Reading the interface of a minibinder against a DUF2384 protein

The target is a DUF2384 domain-containing protein from Gammaproteobacteria. Its sequence, which may cover just one domain, is: MNIGTVYKPKAPVRMSVSLLATLSLPTQPVDAHMRILAGFSSDIVARLSSEIKIDEMTICQWVGISRATYHRKIKDDKKVFSVEHSGKFYMFVKVLDTAIQLFNGDVSAVIQWLQSPARALGGERPLQMLSTPTGVEAVIDLIGQIEHGVIS

The binder is a 93-residue minibinder that starts as: SKESEEAYLKKGDELQKWLGNDDGLDSVADEVEAIDVEKLSYDEIMERLNELKAKAEALVEKKGGDLEEGFKLVEEYHEAMIEVVLEAFYAAQ

Predicted structure:
């Protein structure tokens, strides 16, 4: 039975610098807001894909960008993603960045963790929580609780 | 099938060109592709697709201009949307 192999384990990926910095994305909320309003370059998904070794369409699925929209945007390097899609993309990267720091740069472990049910999330996967702003807050809070030893 | 997916993408592109902006159909396309054909019944899927048709019609109304052509493009988009989603639904049974 091949139940867990849709996202086959990839070679270990480890980062020594922040994912936000690697993608040239700001960490401060006001700066992030301004970049999101401007819209991210159409190549931002491919750049993330290269860094975390997850295919572009899987990233789009996780972020909530339709294939129809993605293919239309990447045909022209002058196009940017909408404010809505850029915001969702940023929040996804922010969660990844925060989790990668907790896992000491171990990207592969973060990707596995995002897909694993968490008791602190009522049995939900962290990845599923990212569909709403409050779910994103819950995941970031969980990372902070794990970091400070509040949750076993 | 590839044919139904290509028709869906083509009809979406045609409506998007008529709307005249890069982002007009983003929300509709996102919601079509988020339909969970493994969890929803046939009737629930059709209700969602009718709601999405109404969203596309609202975009045509907001754009203005040749409403007859705009609504025709929405009808064609909706038909392509039904085809690709129902094919996924029946494949998941």
């Amino acid at each position: 039975m091949n139940i867990g192999t849709v996202y086959k384990p990839k070679a270990p990926v480890r980062m020594s610098v922040s994912l936000l910095a690697t993608l040239s994305l700001p960490t401060q909320p006001v700066d992030a807001h301004m970049r999101i309003l401007a819209g991210f370059s159409s190549d931002i998904v491919a750049r993330l894909s290269s860094e975390i070794k997850i295919d572009e369409m899987t990233i789009c699925q996780w972020v909530g960008i339709s294939r129809a929209t993605y293919h239309r945007k990447i045909k022209d390097d002058k196009k940017v993603f909408s404010v809505e899609h850029s915001g969702k993309f940023y929040m996804f990267v922010k969660v990844l960045d925060t989790a990668i720091q907790l896992f000491n740069g171990d990207v592969s472990a973060v990707i596995q963790w995002l897909q694993s049910p968490a008791r602190a999330l009522g049995g939900e996967r962290p990845l599923q929580m990212l569909s709403t702003p409050t779910g994103v807050e819950a995941v970031i809070d969980l990372i902070g609780q794990i970091e400070h030893g509040v949750i076993s | 099938s590839k044919e139904s997916e290509e028709a869906y993408l083509k009809k979406g592109d045609e409506l998007q060109k008529w709307l005249g902006n890069d982002d007009g159909l983003d929300s509709v396309a996102d919601e079509v592709e988020a339909i969970d054909v493994e969890k929803l019944s046939y009737d629930e899927i059709m209700e969602r697709l009718n709601e999405l048709k109404a969203k596309a019609e609202a975009l045509v109304e907001k754009k203005g201009g040749d409403l007859e052509e705009g609504f025709k493009l929405v009808e064609e988009y909706h038909e392509a949307m039904i085809e690709v989603v129902l094919e996924a639904f029946y494949a998941a049974q």

The site spans helix and loop residues between target G64 and H85. It includes the small side chains of S66, A68 and T69 and the positively charged R67, R72, K73, K75 and K79. All structures and binding outcomes here are computed, and none has been measured. Each trial mutates the binder and is compared with the running best, initially the starting design.

What happens with L9V, D26R and E33L together? Binder L9 rests against target A68, D26 engages target T69, R72 and H85, and E33 hydrogen-bonds to the backbone of target R67 and A68. Computed binding goes down sharply, and the binder cannot be placed reliably. Arginine at position 26 may repel target R72, though any of the mutations could contribute.

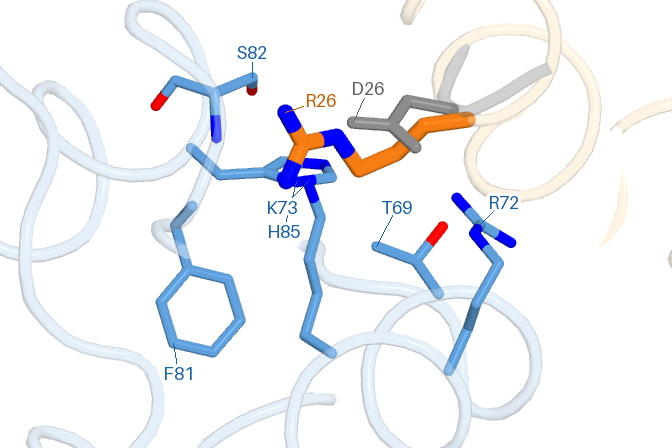
D26R laid onto the earlier pose, with the old side chain gray, the new one orange and target residues, including T69, R72 and H85, blue. Dashes in these pictures mark polar contacts in a single prediction; the text counts only contacts that most of the models share.

How do Q16M, D22P and D23Y fare? Binder Q16 touches target R72, loop residue D22 engages target R72 and K79, and D23 forms a salt bridge with target K73. Predicted affinity falls steeply, leaving no dependable model of the complex. Removing two acids that face lysines is a plausible cause, and proline may also distort the loop.

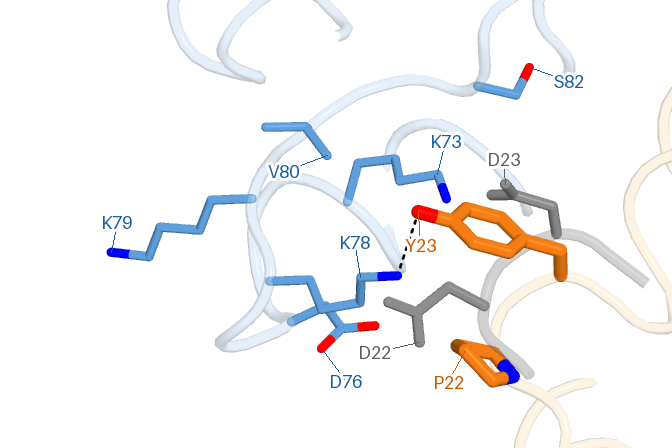
D23Y and D22P, with target residues including K73, K79 and S82.

What about L9V, D23L and D30E? Binder L9 meets target A68, D23 pairs with target K73, and D30 hydrogen-bonds to target S66 and H85. The set is predicted to be strongly deleterious, and its placement is uncertain. Leucine cannot form a salt bridge, while glutamate may be too long for the hydrogen bonds at position 30.

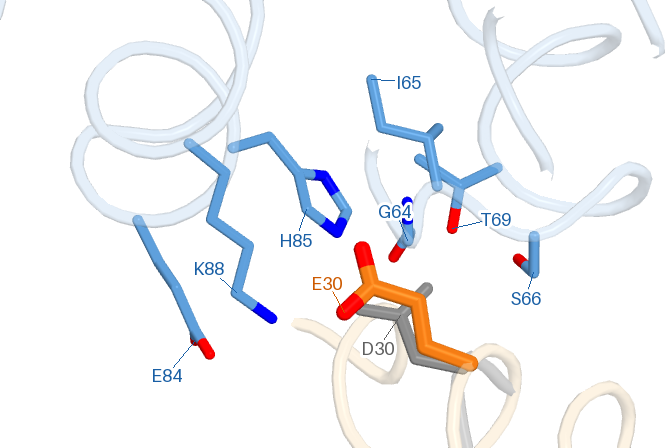
D30E laid onto the earlier pose, near target S66, T69 and H85.

What follows from D22S, E31A and E33N? Binder D22 engages target R72 and K79, E31 has no stable partner, and E33 bonds to the backbone of target R67 and A68. Computed binding goes far down, with no clear docking arrangement. Each mutation removes a negative charge, which may weaken attraction to this basic site.

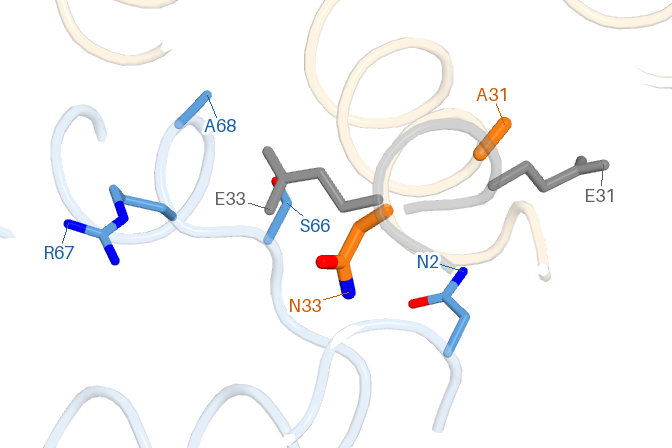
E33N and E31A, with target N2, S66, R67 and A68.

Does N21D, at a loop position with no lasting target contact, make a difference? It is predicted to boost binding and joins the running best. D21 makes no lasting contact either, so direct interactions do not explain the gain. Longer-range attraction to the positive site is one possibility.

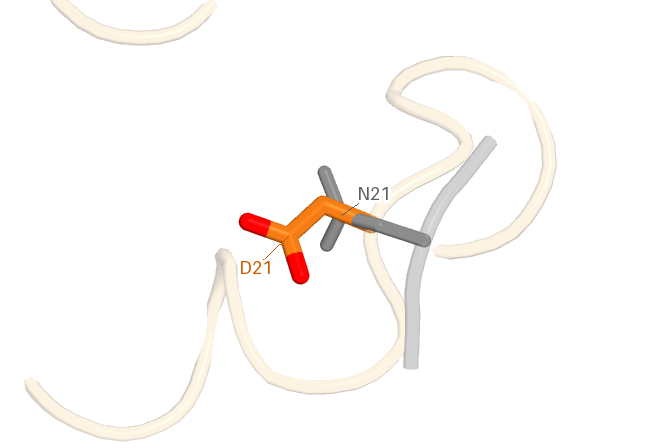
N21D, with no target residue close enough to be drawn.

What does Q16D do, where the helix 1 glutamine leans against target R72? It is predicted to be neutral, so Q16 stays. D16 forms salt bridges with target R72 and K79, but binder D22 loses its own with target K73 and K79. The gains and losses may simply cancel.

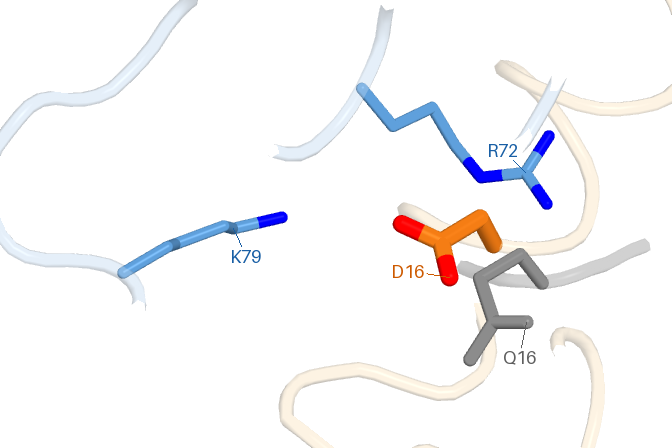
Q16D, with target R72 and K79.

How does the design respond to L9Y, E47A and I82K? Binder L9 touches target A68, while E47 and I82, in helices 3 and 4, have no regular contact. Predicted affinity rises, and all three mutations are carried forward. Y9 lies against target R67, A68 and H71, and the other two remain without partners. The broad ring probably covers this patch more fully, although its effect is not isolated.

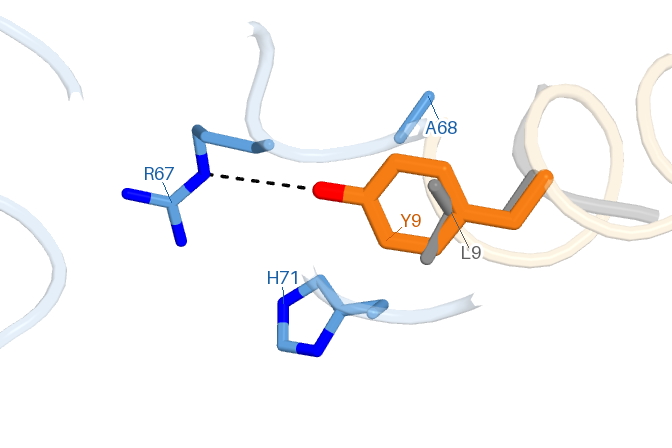
L9Y, with target R67, A68 and H71.

What comes of Y8W, A29Q and E33I? Binder Y8 sits against target A68, A29 grazes target S66, A68 and T69, and E33 bonds to the target backbone. The combination is predicted to diminish binding greatly, and no reliable complex emerges. Isoleucine's side chain cannot accept hydrogen bonds, and the larger residues at 8 and 29 may crowd the interface.

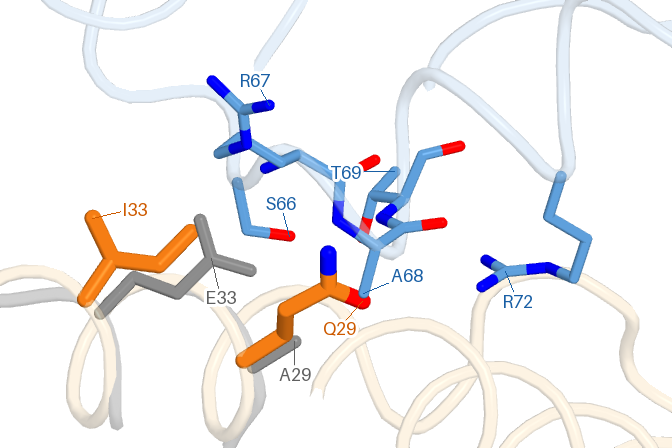
E33I and A29Q laid onto the earlier pose, near target S66, R67, A68 and T69.

What does A29Y do alone, replacing the alanine that skims target S66, A68 and T69? Computed binding goes down, and the alanine is kept. Y29 presses against target A68 and T69, but binder Y8 loses its contact with that same A68. A bulky ring here seems to compete with helix 1 for space.

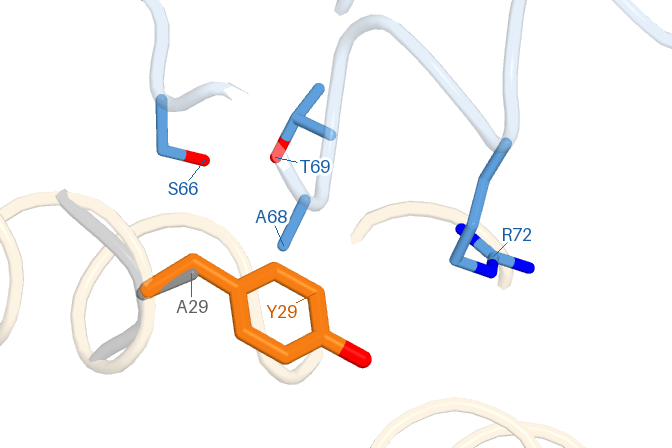
A29Y, with target S66, A68, T69 and R72.

Where do Y9D, A47E and A54E lead? Binder Y9 covers target R67, A68 and H71, while neither alanine has a steady partner. Predicted affinity falls, and the set is dropped. D9 gains a salt bridge with target R67, but the ring's contacts vanish and binder Y8 leaves target A68. Surface coverage may matter more than charge at position 9, though the helix 3 mutations could also contribute.

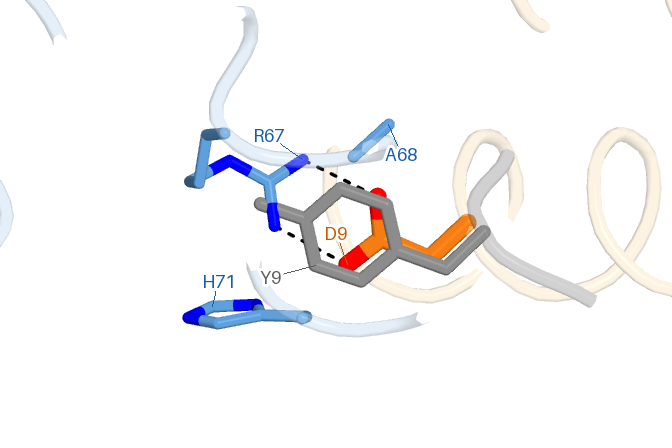
Y9D, with target R67, A68 and H71.

What is the effect of Q16N, I35L and V84F? Binder Q16 touches target R72, whereas I35 in a loop and V84 in helix 4 make no persistent contact. The trio is predicted to be beneficial and enters the running best. N16 only brushes target R72, binder D13 now settles against that arginine, and binder E5 gains a salt bridge with target R67. L35 and F84 have no steady partners, so a subtle adjustment of the helices may be responsible.

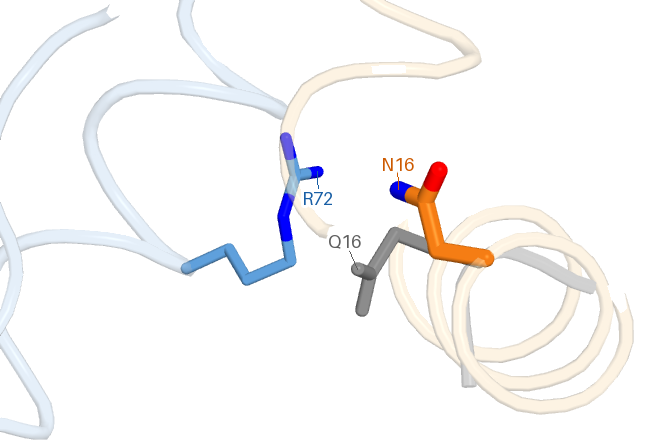
Q16N, with target R72.

How do D13E, D26K and E33D compare? Binder D13 pairs with target R72 and K75, D26 engages target T69, R72 and H85, and E33 reaches the target backbone. Predicted affinity falls a long way, and the binding geometry is unresolved. Charge reversal beside target R72 is a likely cause, though altering the reach of the other two acids may matter too.

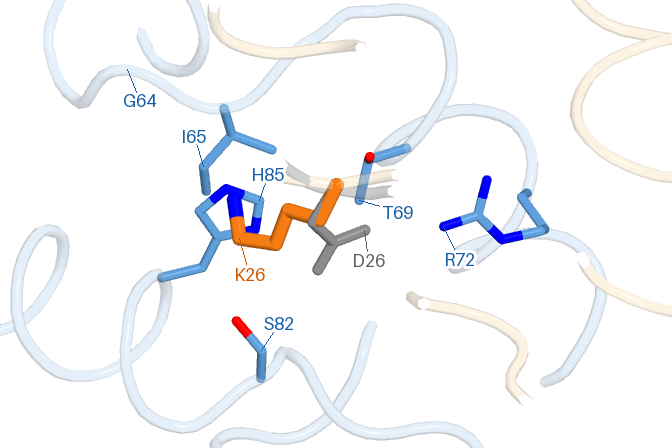
D26K laid onto the earlier pose, near target T69, R72 and H85.

What if Y9K, D26L and D30Y are combined? Binder Y9 covers target R67, A68 and H71, D26 bonds to target T69 and R72, and D30 to target S66 and H85. Computed binding goes down heavily, with no trustworthy placement. The mutations probably dismantle the polar network of helix 2 while bringing a positive charge near target R67.

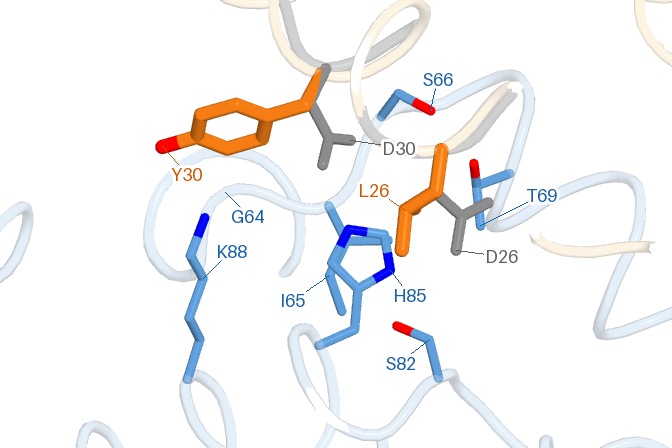
D26L and D30Y laid onto the earlier pose, near target S66, T69 and H85.

And Y8V, Y9Q and A29Q? Both binder tyrosines contact target A68, Y9 also meets target R67 and H71, and A29 sits lightly beside target A68. This trial is predicted to be highly deleterious and yields no convincing complex. Loss of the aromatic surfaces, crowding at position 29, or both could explain it.

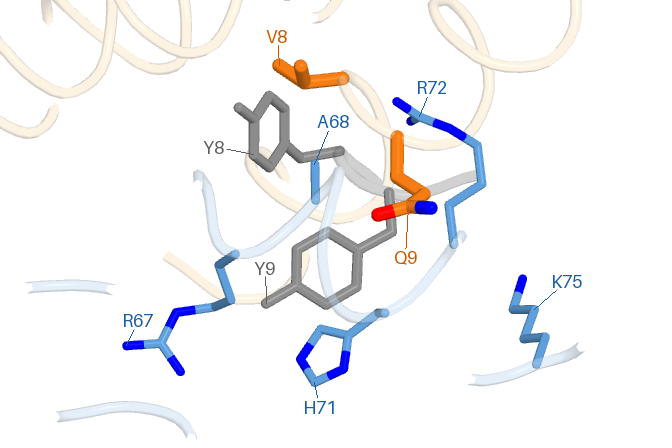
Y9Q and Y8V, with target residues including R67, A68 and H71.

What do D13Y, D23S and A29E bring? Binder D13 forms salt bridges with target R72 and K75, D23 forms one with target K73, and A29 grazes target S66, A68 and T69. They are predicted to diminish binding severely. E29 touches target A68 and bonds to target T69 and R72, but Y13 keeps only packing against that arginine and S23 disengages. Binder D22 also loses its bonds to target R72 and K73. The new acid apparently cannot make up for the disrupted network.

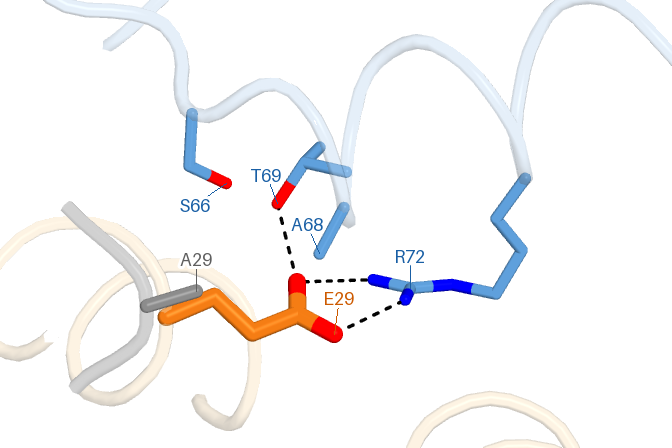
A29E, with target S66, A68, T69 and R72.

What happens with D30A alone, where the aspartate hydrogen-bonds to target H85 and the backbone of target S66? Predicted affinity falls, so D30 stays. A30 scarcely reaches target S66, and the binder shifts, with D26 taking over the vacated partners. Binder E5, Y8 and Y9 all lose contacts, suggesting that D30 helps align the whole interface.

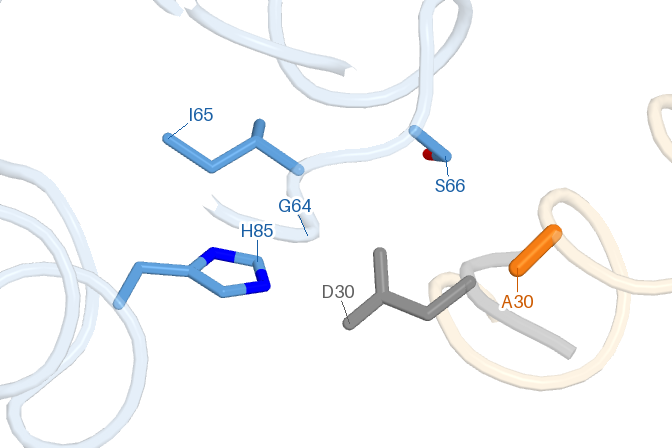
D30A, with target G64, I65, S66 and H85.

How do N16Q, L35I and A88E play out? The first two restore starting residues; binder N16 brushes target R72, while L35 and A88 have no regular contact. Computed binding is about unchanged, and the running best stands. Q16 again rests against target R72, and binder E33 gains a salt bridge with target R67. This hints that V84F mattered in the earlier gain, but A88E clouds the comparison.

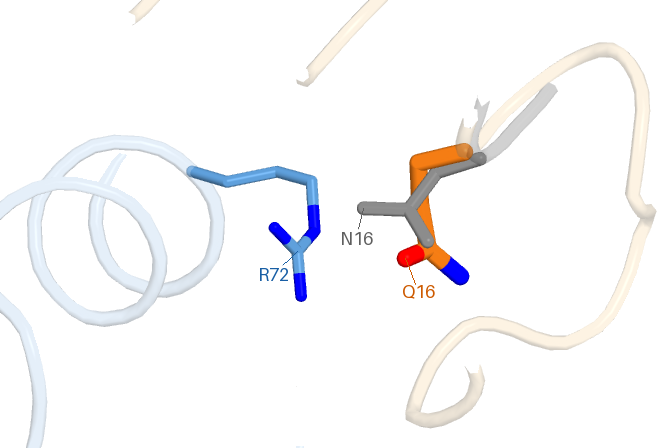
N16Q, with target R72.

The overall best carries L9Y, Q16N, N21D, I35L, E47A, I82K and V84F. Its predicted binding is far better than that of the start, and its interface is modelled with confidence. Its sequence is: SKESEEAYYKKGDELNKWLGDDDGLDSVADEVEALDVEKLSYDEIMARLNELKAKAEALVEKKGGDLEEGFKLVEEYHEAMKEFVLEAFYAAQ

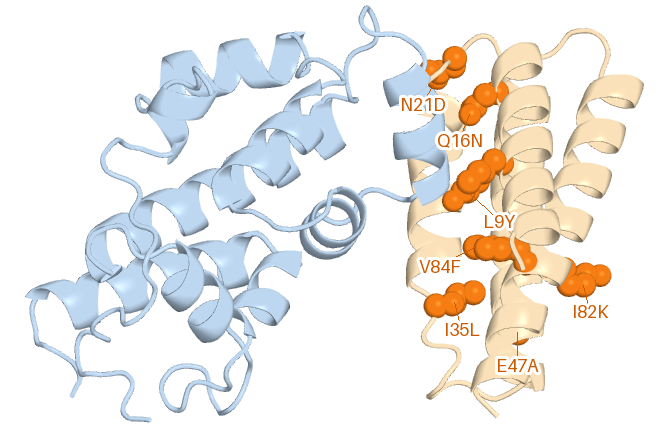
The final complex, with the target pale blue, the binder pale orange and side chains that differ from the start as orange spheres.

Against this target, the predictions favor well-placed acids beside an aromatic patch. Binder D13, D22 and D23 meet the basic cluster of target R72, K73, K75 and K79, and binder E5 pairs with target R67. Along helix 2, D26 bonds to target T69 and R72, D30 to target S66 and H85, and E33 to the backbone of target R67 and A68. Tyrosines at binder positions 8 and 9 cover the surface around target A68, with a small alanine favored at 29. Aspartate at 21 helps computed binding without a steady contact.

The predictions argue against bulk at position 29 and removing the acid at 30. They also disfavor combinations that put a positive charge at 26, replace the ring at 9, or strip the acids at 13, 22, 23 or 33. An added salt bridge is best judged alongside the contacts it displaces, since it does not by itself ensure higher predicted affinity.